# Substitutions in a minibinder against an Aeromonas Sel1 repeat protein

The target was a Sel1 repeat family protein from Aeromonas.

Target sequence: MKQDDFNYIKSLITKAMAGDKFSQMDLAIVYHKGELTDVDLVEACYWYEKAALQGLPMAEFSIAFMLEHGLGTAKNEAQALYWYEKAAEHGVKEALFTLGVMYEEGRGCTQDLEKANIFYYKCANLNCPQAIDKLRDLGLIIEDIWVNAWLGFSSVH

Starting binder sequence: DIKPPTLESLIEFLEYLAKKYEGTKQGSLLKKFASNEPEEIRKIFNEQQKKNKNIKDPIEKLKKLFRKFDINVMASL

This is the structural model for those sequences.
């Protein structure tokens, strides 16, 4: 390990322990990716959660993903759902599509197709192509019907 | 010839659809959107007019406009 990398990680640890949410997120990424040190997913989860508790949207998404897949922590879909909802409230569009899927499949929750569709529409409104394709596959995007209605409407008005 | 919507005719159209589907979930959403989101309607219309100004096929232009409105109305759930 290079001396500069060691000093950087030591500085991150000091700031993260002092409560700086951005340093907590950066430290979690260091342990998650293992580019400056060995991968340690347990430490990554710990620091993602600390940052997420301070409302950092990407940390909320990251801890949700790790809980959903059991990475560095026991798999827990109910807790993943909680953190995905927090990330979605803060505009993380990747969380919106996953929430749609989780509610559609009843993962971490009781199945709720109406709520699933709400999340798919919210994601599609942010131009998420997966959500647009999903809504089209479900028959819920109906632009041709709108066009035909407009043609009829505009012909008499 | 296909009549392109203006902002005014688009608003009238949304109100027309809300009345046509009155009593349904979709009609209620349309009414709520048309009544409560006049600035959003203007924003979407202007953005789509700018984005699609080079589209020559009037049907394709209408499809892109109404796809955006369809998604926005349903996202207001």
């Amino acid at each position: 390990m290079k001396q500069d990398d060691f000093n950087y990680i030591k500085s991150l640890i000091t700031k993260a322990m002092a409560g700086d949410k951005f340093s907590q997120m950066d430290l979690a990424i260091v342990y998650h990716k293992g580019e400056l040190t060995d991968v340690d997913l347990v430490e990554a989860c710990y620091w993602y959660e600390k940052a997420a508790l301070q409302g950092l949207p990407m940390a909320e998404f990251s801890i949700a993903f790790m809980l959903e897949h059991g990475l560095g922590t026991a798999k827990n879909e109910a807790q993943a759902l909680y953190w995905y909802e927090k990330a979605a409230e803060h505009g993380v569009k990747e969380a919106l599509f996953t929430l749609g899927v989780m509610y559609e499949e009843g993962r971490g929750c009781t199945q709720d197709l109406e709520k699933a569709n709400i999340f798919y529409y919210k994601c599609a409104n942010l131009n998420c192509p997966q959500a647009i394709d999903k809504l089209r596959d479900l028959g819920l995007i109906i632009e041709d019907i709108w066009v035909n209605a407009w043609l009829g409407f505009s012909s008499v008005h | 010839d296909i009549k392109p919507p203006t902002l005014e005719s688009l608003i009238e159209f949304l109100e027309y659809l809300a009345k046509k589907y009155e009593g349904t979930k979709q009609g209620s959403l349309l009414k709520k959107f048309a009544s409560n989101e006049p600035e959003e309607i203007r924003k979407i219309f202007n953005e789509q007019q700018k984005k699609n100004k080079n589209i020559k096929d009037p049907i394709e232009k209408l499809k892109k406009l109404f796809r955006k409105f369809d998604i926005n109305v349903m996202a207001s759930l």

Every structure and binding effect described here was predicted by computation, not measured.

1. The first variant changed binder Tyr16 to Ile and Arg67 to Val. Tyr16 had rested against target Phe153, while Arg67 had formed a salt bridge with target Glu143, close to the like-charged Arg136. Predicted affinity decreased from that of the starting design. The variant had no reliable placement on the target, so the lost ring, the lost charge or both could have been responsible.

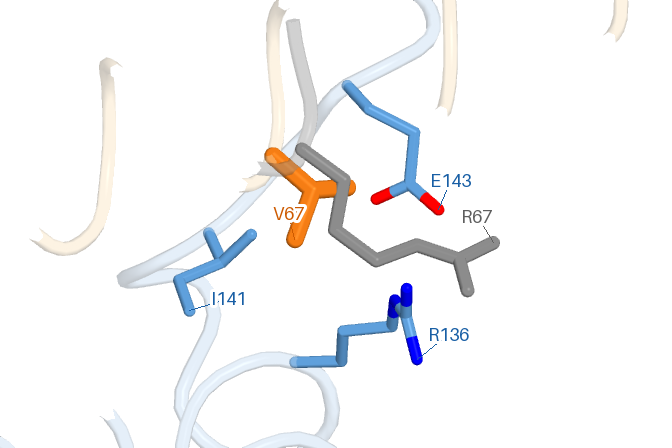
Arg67 to Val near target Arg136, Ile141 and Glu143, with the old side chain gray, the new one orange and target residues blue. These views use one predicted model apiece and draw its polar contacts as dashes; the text follows the consensus of the predictions, so the two can differ.

2. Binder Phe13, which lay against target Ala149, Trp150 and Phe153 from the first helix, became Leu. This variant was less likely to bind, by the model, and its position was uncertain. Leucine is hydrophobic but lacks the broad, flat face that probably suited these aromatic neighbors.

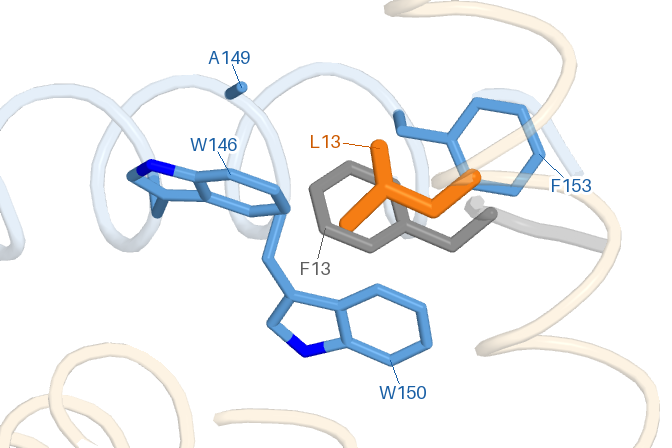
Phe13 to Leu beside target Trp146, Ala149, Trp150 and Phe153.

3. In the binder's fourth helix, Asp70 was changed to His. The aspartate had touched target Trp146 and hydrogen-bonded to the backbone of Ile142. The modelled interface improved, making this the best design so far. His70 nestled among target Tyr121, Ile142 and Trp146, and binder Arg67 reached Ile141, although binder Phe69 left Trp146. A largely neutral ring probably suited this hydrophobic patch better than a carboxylate, which is costly to strip of water.

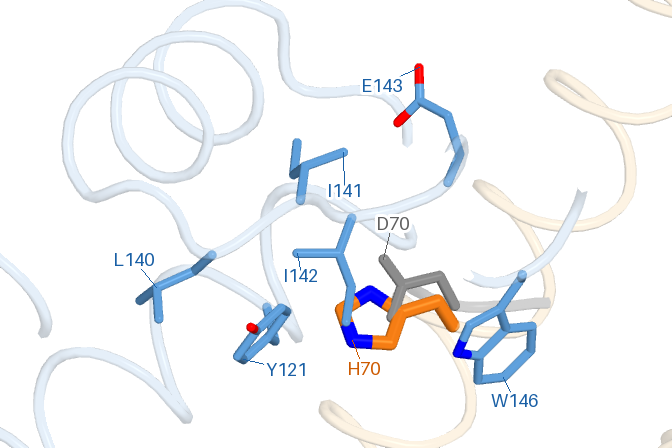
Asp70 to His among target Tyr121, Ile142, Trp146 and their neighbors.

4. Binder His70, sitting against target Tyr121, Ile142 and Trp146, was enlarged to Trp. Predicted affinity was essentially unchanged, and His stayed. Trp70 kept those partners and hydrogen-bonded to the target backbone at Leu140, but binder Asn72 lost its hydrogen bond to target Asn125. The site seemed to accept a larger ring without rewarding it.

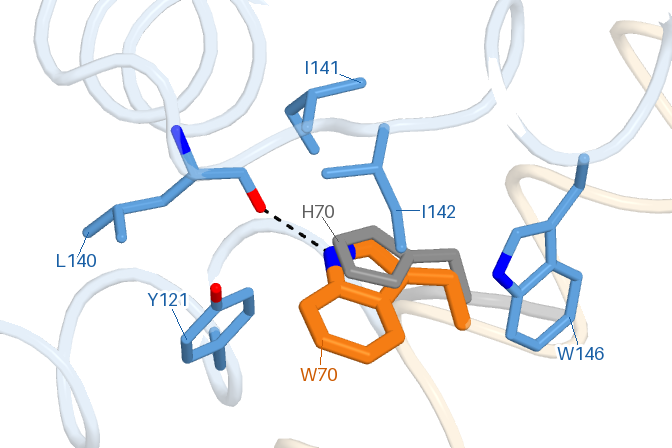
His70 to Trp near target Tyr121, Leu140, Ile142 and Trp146.

5. Binder Phe13 went to Ile and Leu14 to Phe. The former had contacted target Ala149, Trp150 and Phe153, the latter Trp146. The pair was expected to hurt and was dropped. No dependable arrangement of the complex emerged. Removing the ring at 13 may have been enough, given the second variant, so Phe14 could not be judged separately.

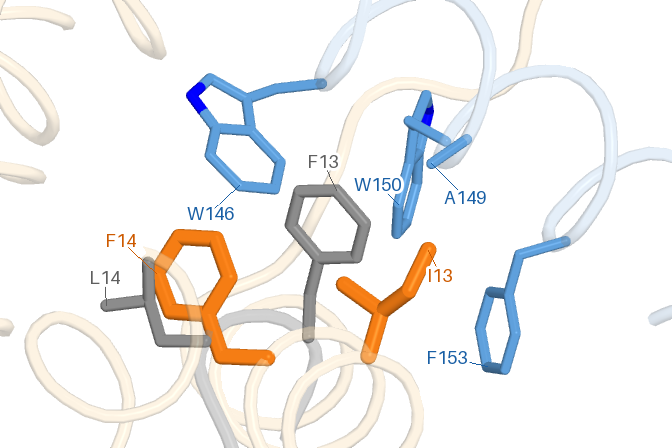
Phe13 to Ile and Leu14 to Phe beside target Trp146, Ala149, Trp150 and Phe153.

6. Binder Leu17, another first-helix residue against target Trp146, became Tyr. The modelled interface was about as good as before, and Leu was retained. Tyr17 only grazed target Ala149 and Phe153, while binder Phe13 picked up contact with Trp146, perhaps compensating for the missing leucine.

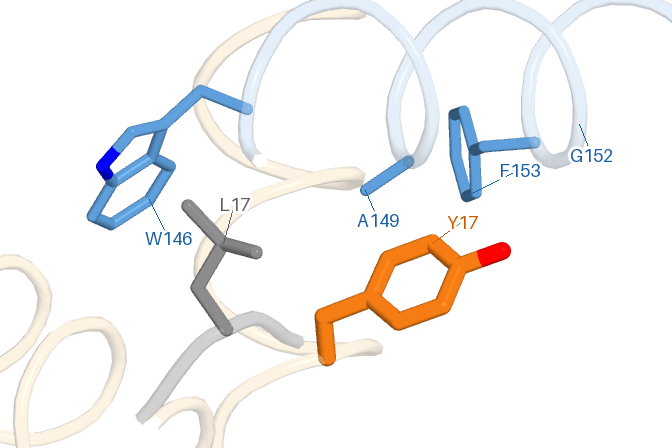
Leu17 to Tyr near target Trp146, Ala149 and Phe153.

7. Binder Leu62, which met target Val147 and Trp150 from the fourth helix, was changed to Thr. By the model, binding was about equally likely, and the substitution was not kept. The shorter threonine only brushed those residues, while binder Ile2 gained contact with Trp150. Close packing from position 62 was apparently dispensable.

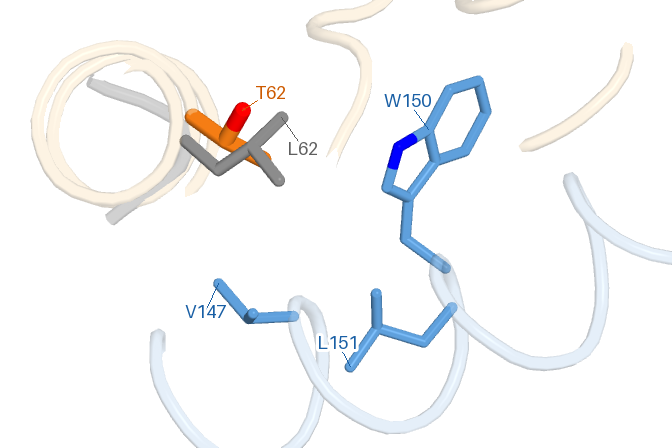
Leu62 to Thr beside target Val147, Trp150 and Leu151.

8. In the binder's N-terminal loop, Pro5 had leaned on target Trp150 and was replaced by Ser. Predicted affinity decreased sharply, and the model could not place the variant with any certainty. Proline both stiffens a loop and stacks well on tryptophan, and a flexible, polar serine probably gave up both advantages.

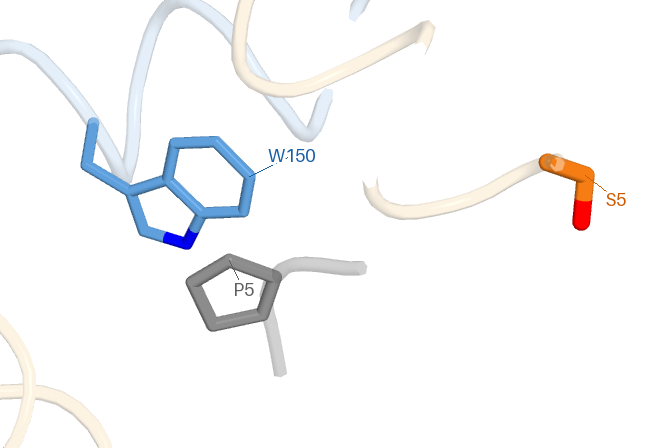
Pro5 to Ser at target Trp150, with the variant superimposed on the earlier design's pose.

9. Binder Leu62, against target Val147 and Trp150, was next changed to Phe. The modelled interface deteriorated, so Leu remained. Phe62 kept both contacts and reached target Trp146, but binder Leu14 lost Trp146, Phe66 lost Val147 and Lys3 no longer rested on Ser154. Since the smaller threonine had been tolerated, the ring probably crowded its neighbors.

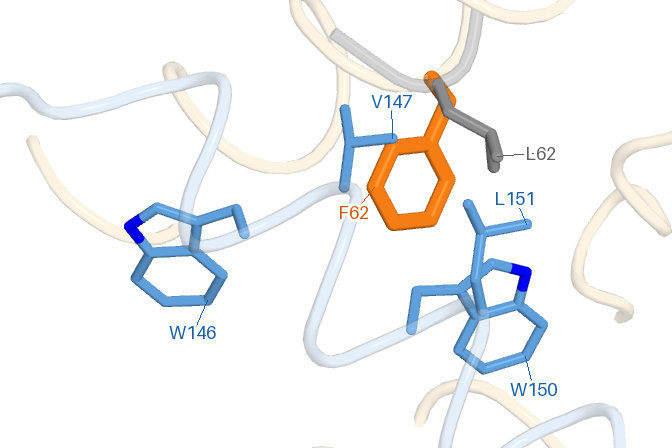
Leu62 to Phe among target Trp146, Val147, Trp150 and Leu151.

10. This variant combined binder Tyr16 to Phe with Leu77 to Gln. Tyr16 had lain against target Phe153, and the C-terminal Leu77 against target Ile118. Predicted affinity increased, and both substitutions entered the best design so far. Each new residue kept its predecessor's partner, and binder His70 gained a hydrogen bond to the target backbone at Leu140. Phe may have suited a nonpolar neighbor and Gln an exposed chain end, but their contributions could not be separated.

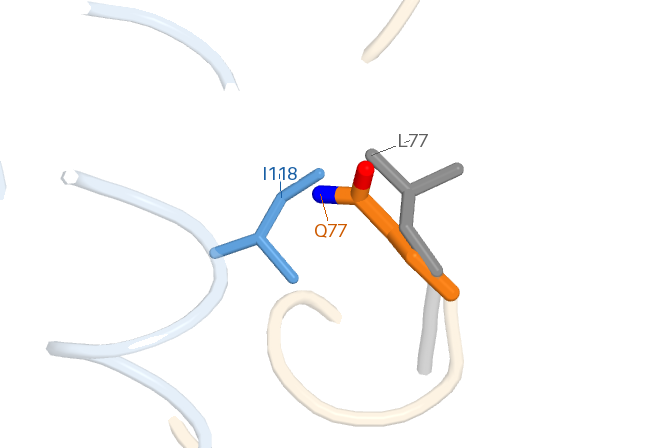
Leu77 to Gln beside target Ile118.

11. Binder Ile59, which touched target Val147, became Thr, and Gln77, against target Ile118, returned to Leu. The variant was less likely to bind, by the model, than the best design so far and was set aside. Neither new residue held a consistent target contact. Binder Lys63 also left Val147, and Lys68 and His70 lost hydrogen bonds to the target backbone, though Gln26 gained one to Trp146. Either substitution might have loosened the fourth helix's fit.

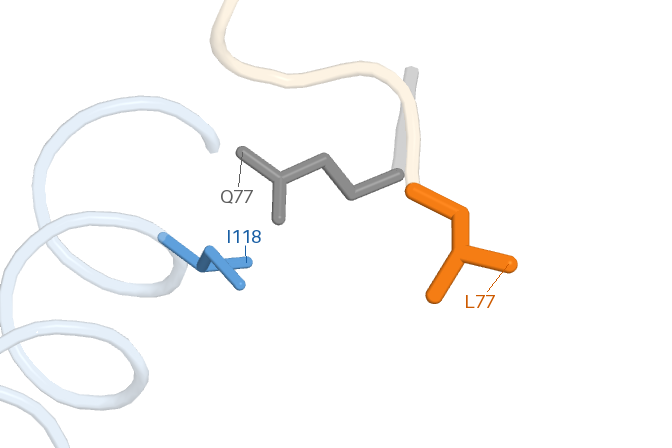
Gln77 to Leu beside target Ile118.

12. Binder Phe13, still against target Ala149, Trp150 and Phe153, was changed to Tyr. The modelled interface deteriorated severely, leaving no trustworthy pose. Tyrosine adds only a hydroxyl, which may have found neither room nor a hydrogen-bond partner. Together with the Leu and Ile variants, this suggested a site closely fitted to phenylalanine.

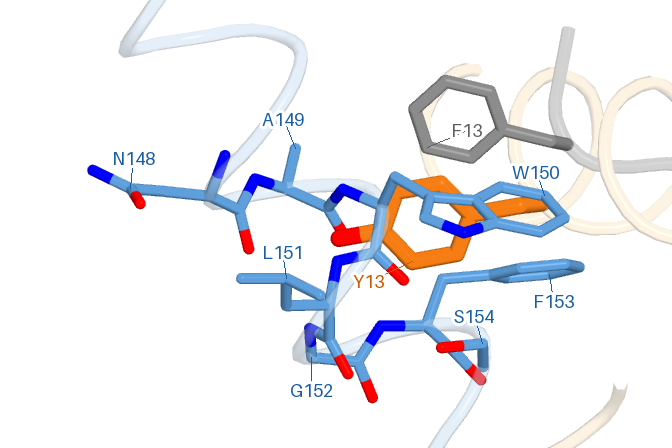
Phe13 to Tyr near target Ala149, Trp150 and Phe153, with the variant superimposed on the earlier design's pose.

13. In the binder's second helix, Lys25 had touched target Glu114 and formed a salt bridge with it, and was replaced by Met. This was expected to hurt greatly, and the variant's position on the target was unresolved. Methionine has a similar reach but no charge, suggesting that a positive group mattered near this glutamate.

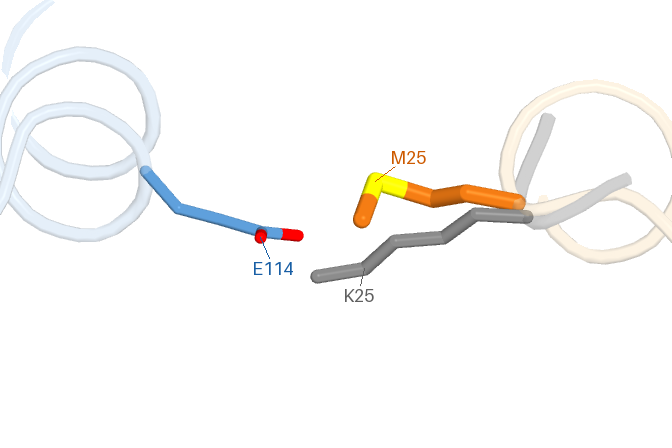
Lys25 to Met at target Glu114, with the variant superimposed on the earlier design's pose.

14. Binder Lys63 went to Arg. The lysine had lain along target Glu143 and Val147 and formed a salt bridge with Asp144. Predicted affinity held about level, and Lys stayed. Arg63 lost Val147 but preserved the Glu143 contact and the salt bridge, so either positive side chain seemed to serve this acidic spot.

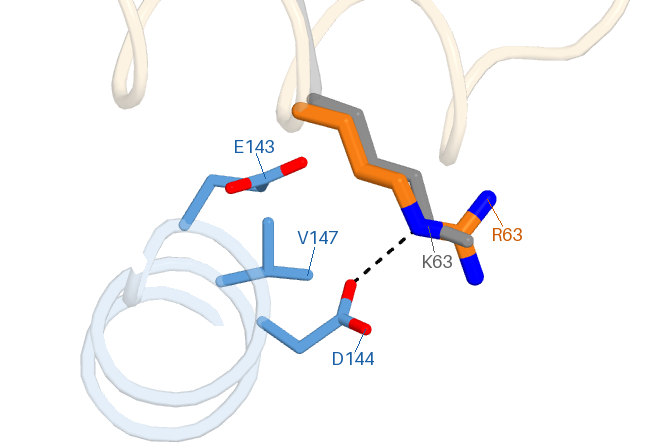
Lys63 to Arg beside target Glu143, Asp144 and Val147.

15. Binder Asn72, which hydrogen-bonded to target Asn125 from the fourth helix, became Ala. The variant was more likely to bind, by the model, and became the best design so far. Ala72 scarcely reached Asn125, but the backbone of binder Ala75 gained a hydrogen bond to target Lys122. Binder Gln26 bonded to Trp146, and His70 exchanged its Leu140 hydrogen bond for packing against Ile142. Alanine favors helices more than asparagine does and may have steadied this end of the binder.

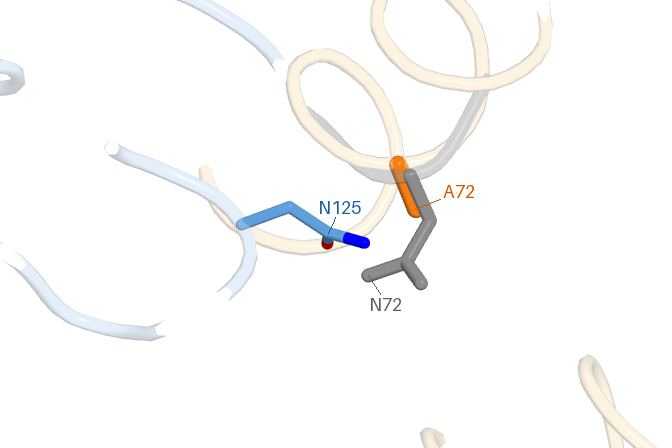
Asn72 to Ala beside target Asn125.

16. Binder Pro4, in glancing contact with target Trp150, became Met, and Lys64, which had no regular target partner, became Leu. The pair was expected neither to help nor to hurt and was not adopted. Met4 likewise only skimmed Trp150 and Leu64 found no partner, while binder Lys68 lost its hydrogen bond to the Asn125 backbone. The added hydrophobic groups probably lay too far out to be buried against the target.

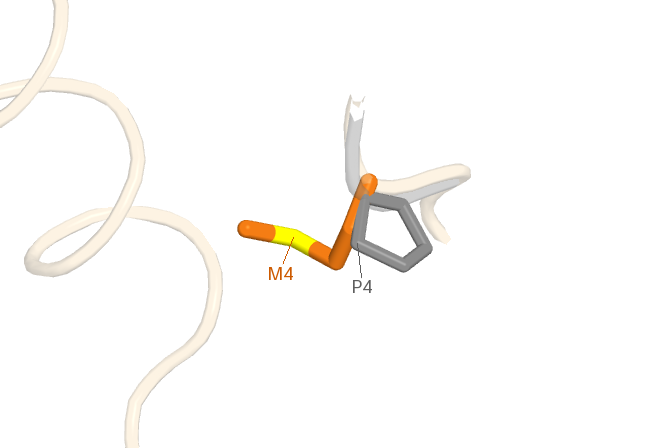
Pro4 to Met, with no target residue close enough to be drawn.

17. Binder Glu15, a first-helix residue with no lasting target contact, was changed to Lys. The modelled interface neither improved nor deteriorated appreciably, and Glu remained. Lys15 also stayed clear of the target, which probably explained why reversing the charge mattered so little.

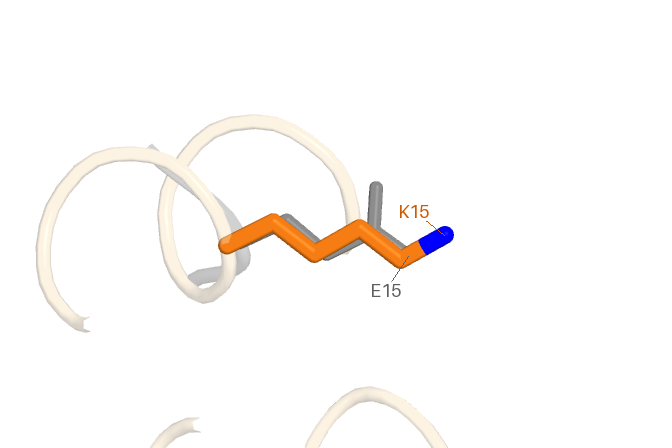
Glu15 to Lys, with no target residue close enough to be drawn.

18. Binder Ser28 became Glu and Lys68 became Arg. Ser28 had made no persistent target contact, whereas Lys68 had hydrogen-bonded to target Asn127 and the backbone of Asn125. Predicted affinity was much the same, and neither substitution was kept. Glu28 did not engage the target, and Arg68 bonded only to Asn125. Binder Lys25 lost its salt bridge to Glu114 at no evident cost, so that bridge alone may not explain the large effect of Lys25 to Met.

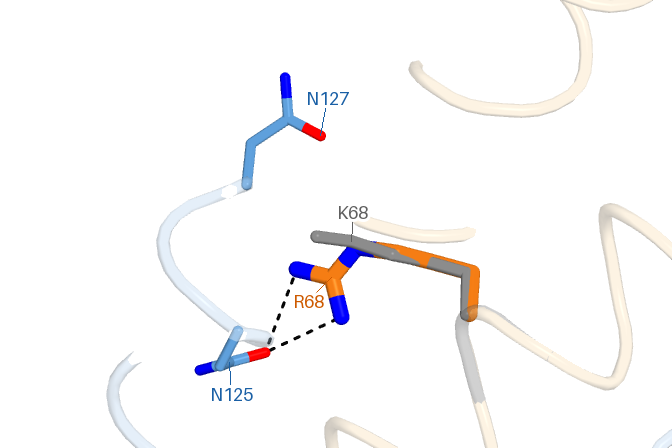
Lys68 to Arg beside target Asn125 and Asn127.

The best design overall was variant 15, carrying Tyr16 to Phe, Asp70 to His, Asn72 to Ala and Leu77 to Gln. Its interface was modelled with confidence, and its predicted affinity was far above that of the starting design.

Final binder sequence: DIKPPTLESLIEFLEFLAKKYEGTKQGSLLKKFASNEPEEIRKIFNEQQKKNKNIKDPIEKLKKLFRKFHIAVMASQ

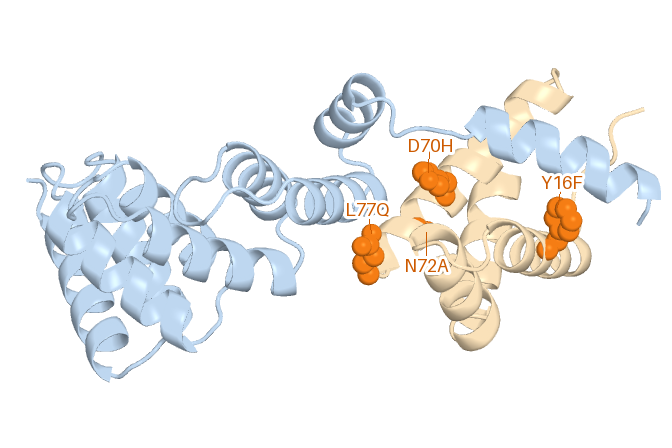
The whole final complex, with the target pale blue, the binder pale orange and the side chains that differ from the start as orange spheres.

The predictions favored close, nonpolar packing along the target helix bearing Trp146, Val147, Ala149, Trp150 and Phe153. Binder Pro5 and Phe13 were especially sensitive to replacement, and an aromatic residue at 16 covered Phe153. Leu14, Leu17, Leu30, Leu62 and Phe66 completed this surface, although Leu30 and Phe66 were never varied. Near target Tyr121 and Ile142, the model preferred a ring at binder position 70, His or Trp, to an acid. Beyond it, Ala was favored over Asn at 72, and Gln at 77 was favored in combination with Phe16.

Around this core, the predictions supported keeping positive binder residues opposite the target's acids: Lys25 near Glu114, Lys or Arg at 63 near Asp144 and, less certainly, Arg67 near Glu143. They argued against an aliphatic side chain or an added hydroxyl at 13, serine at 5, methionine at 25 and the bulk of phenylalanine at 62. Substitutions at binder positions with little or no target contact, such as 4, 15, 28 and 64, offered no predicted gain.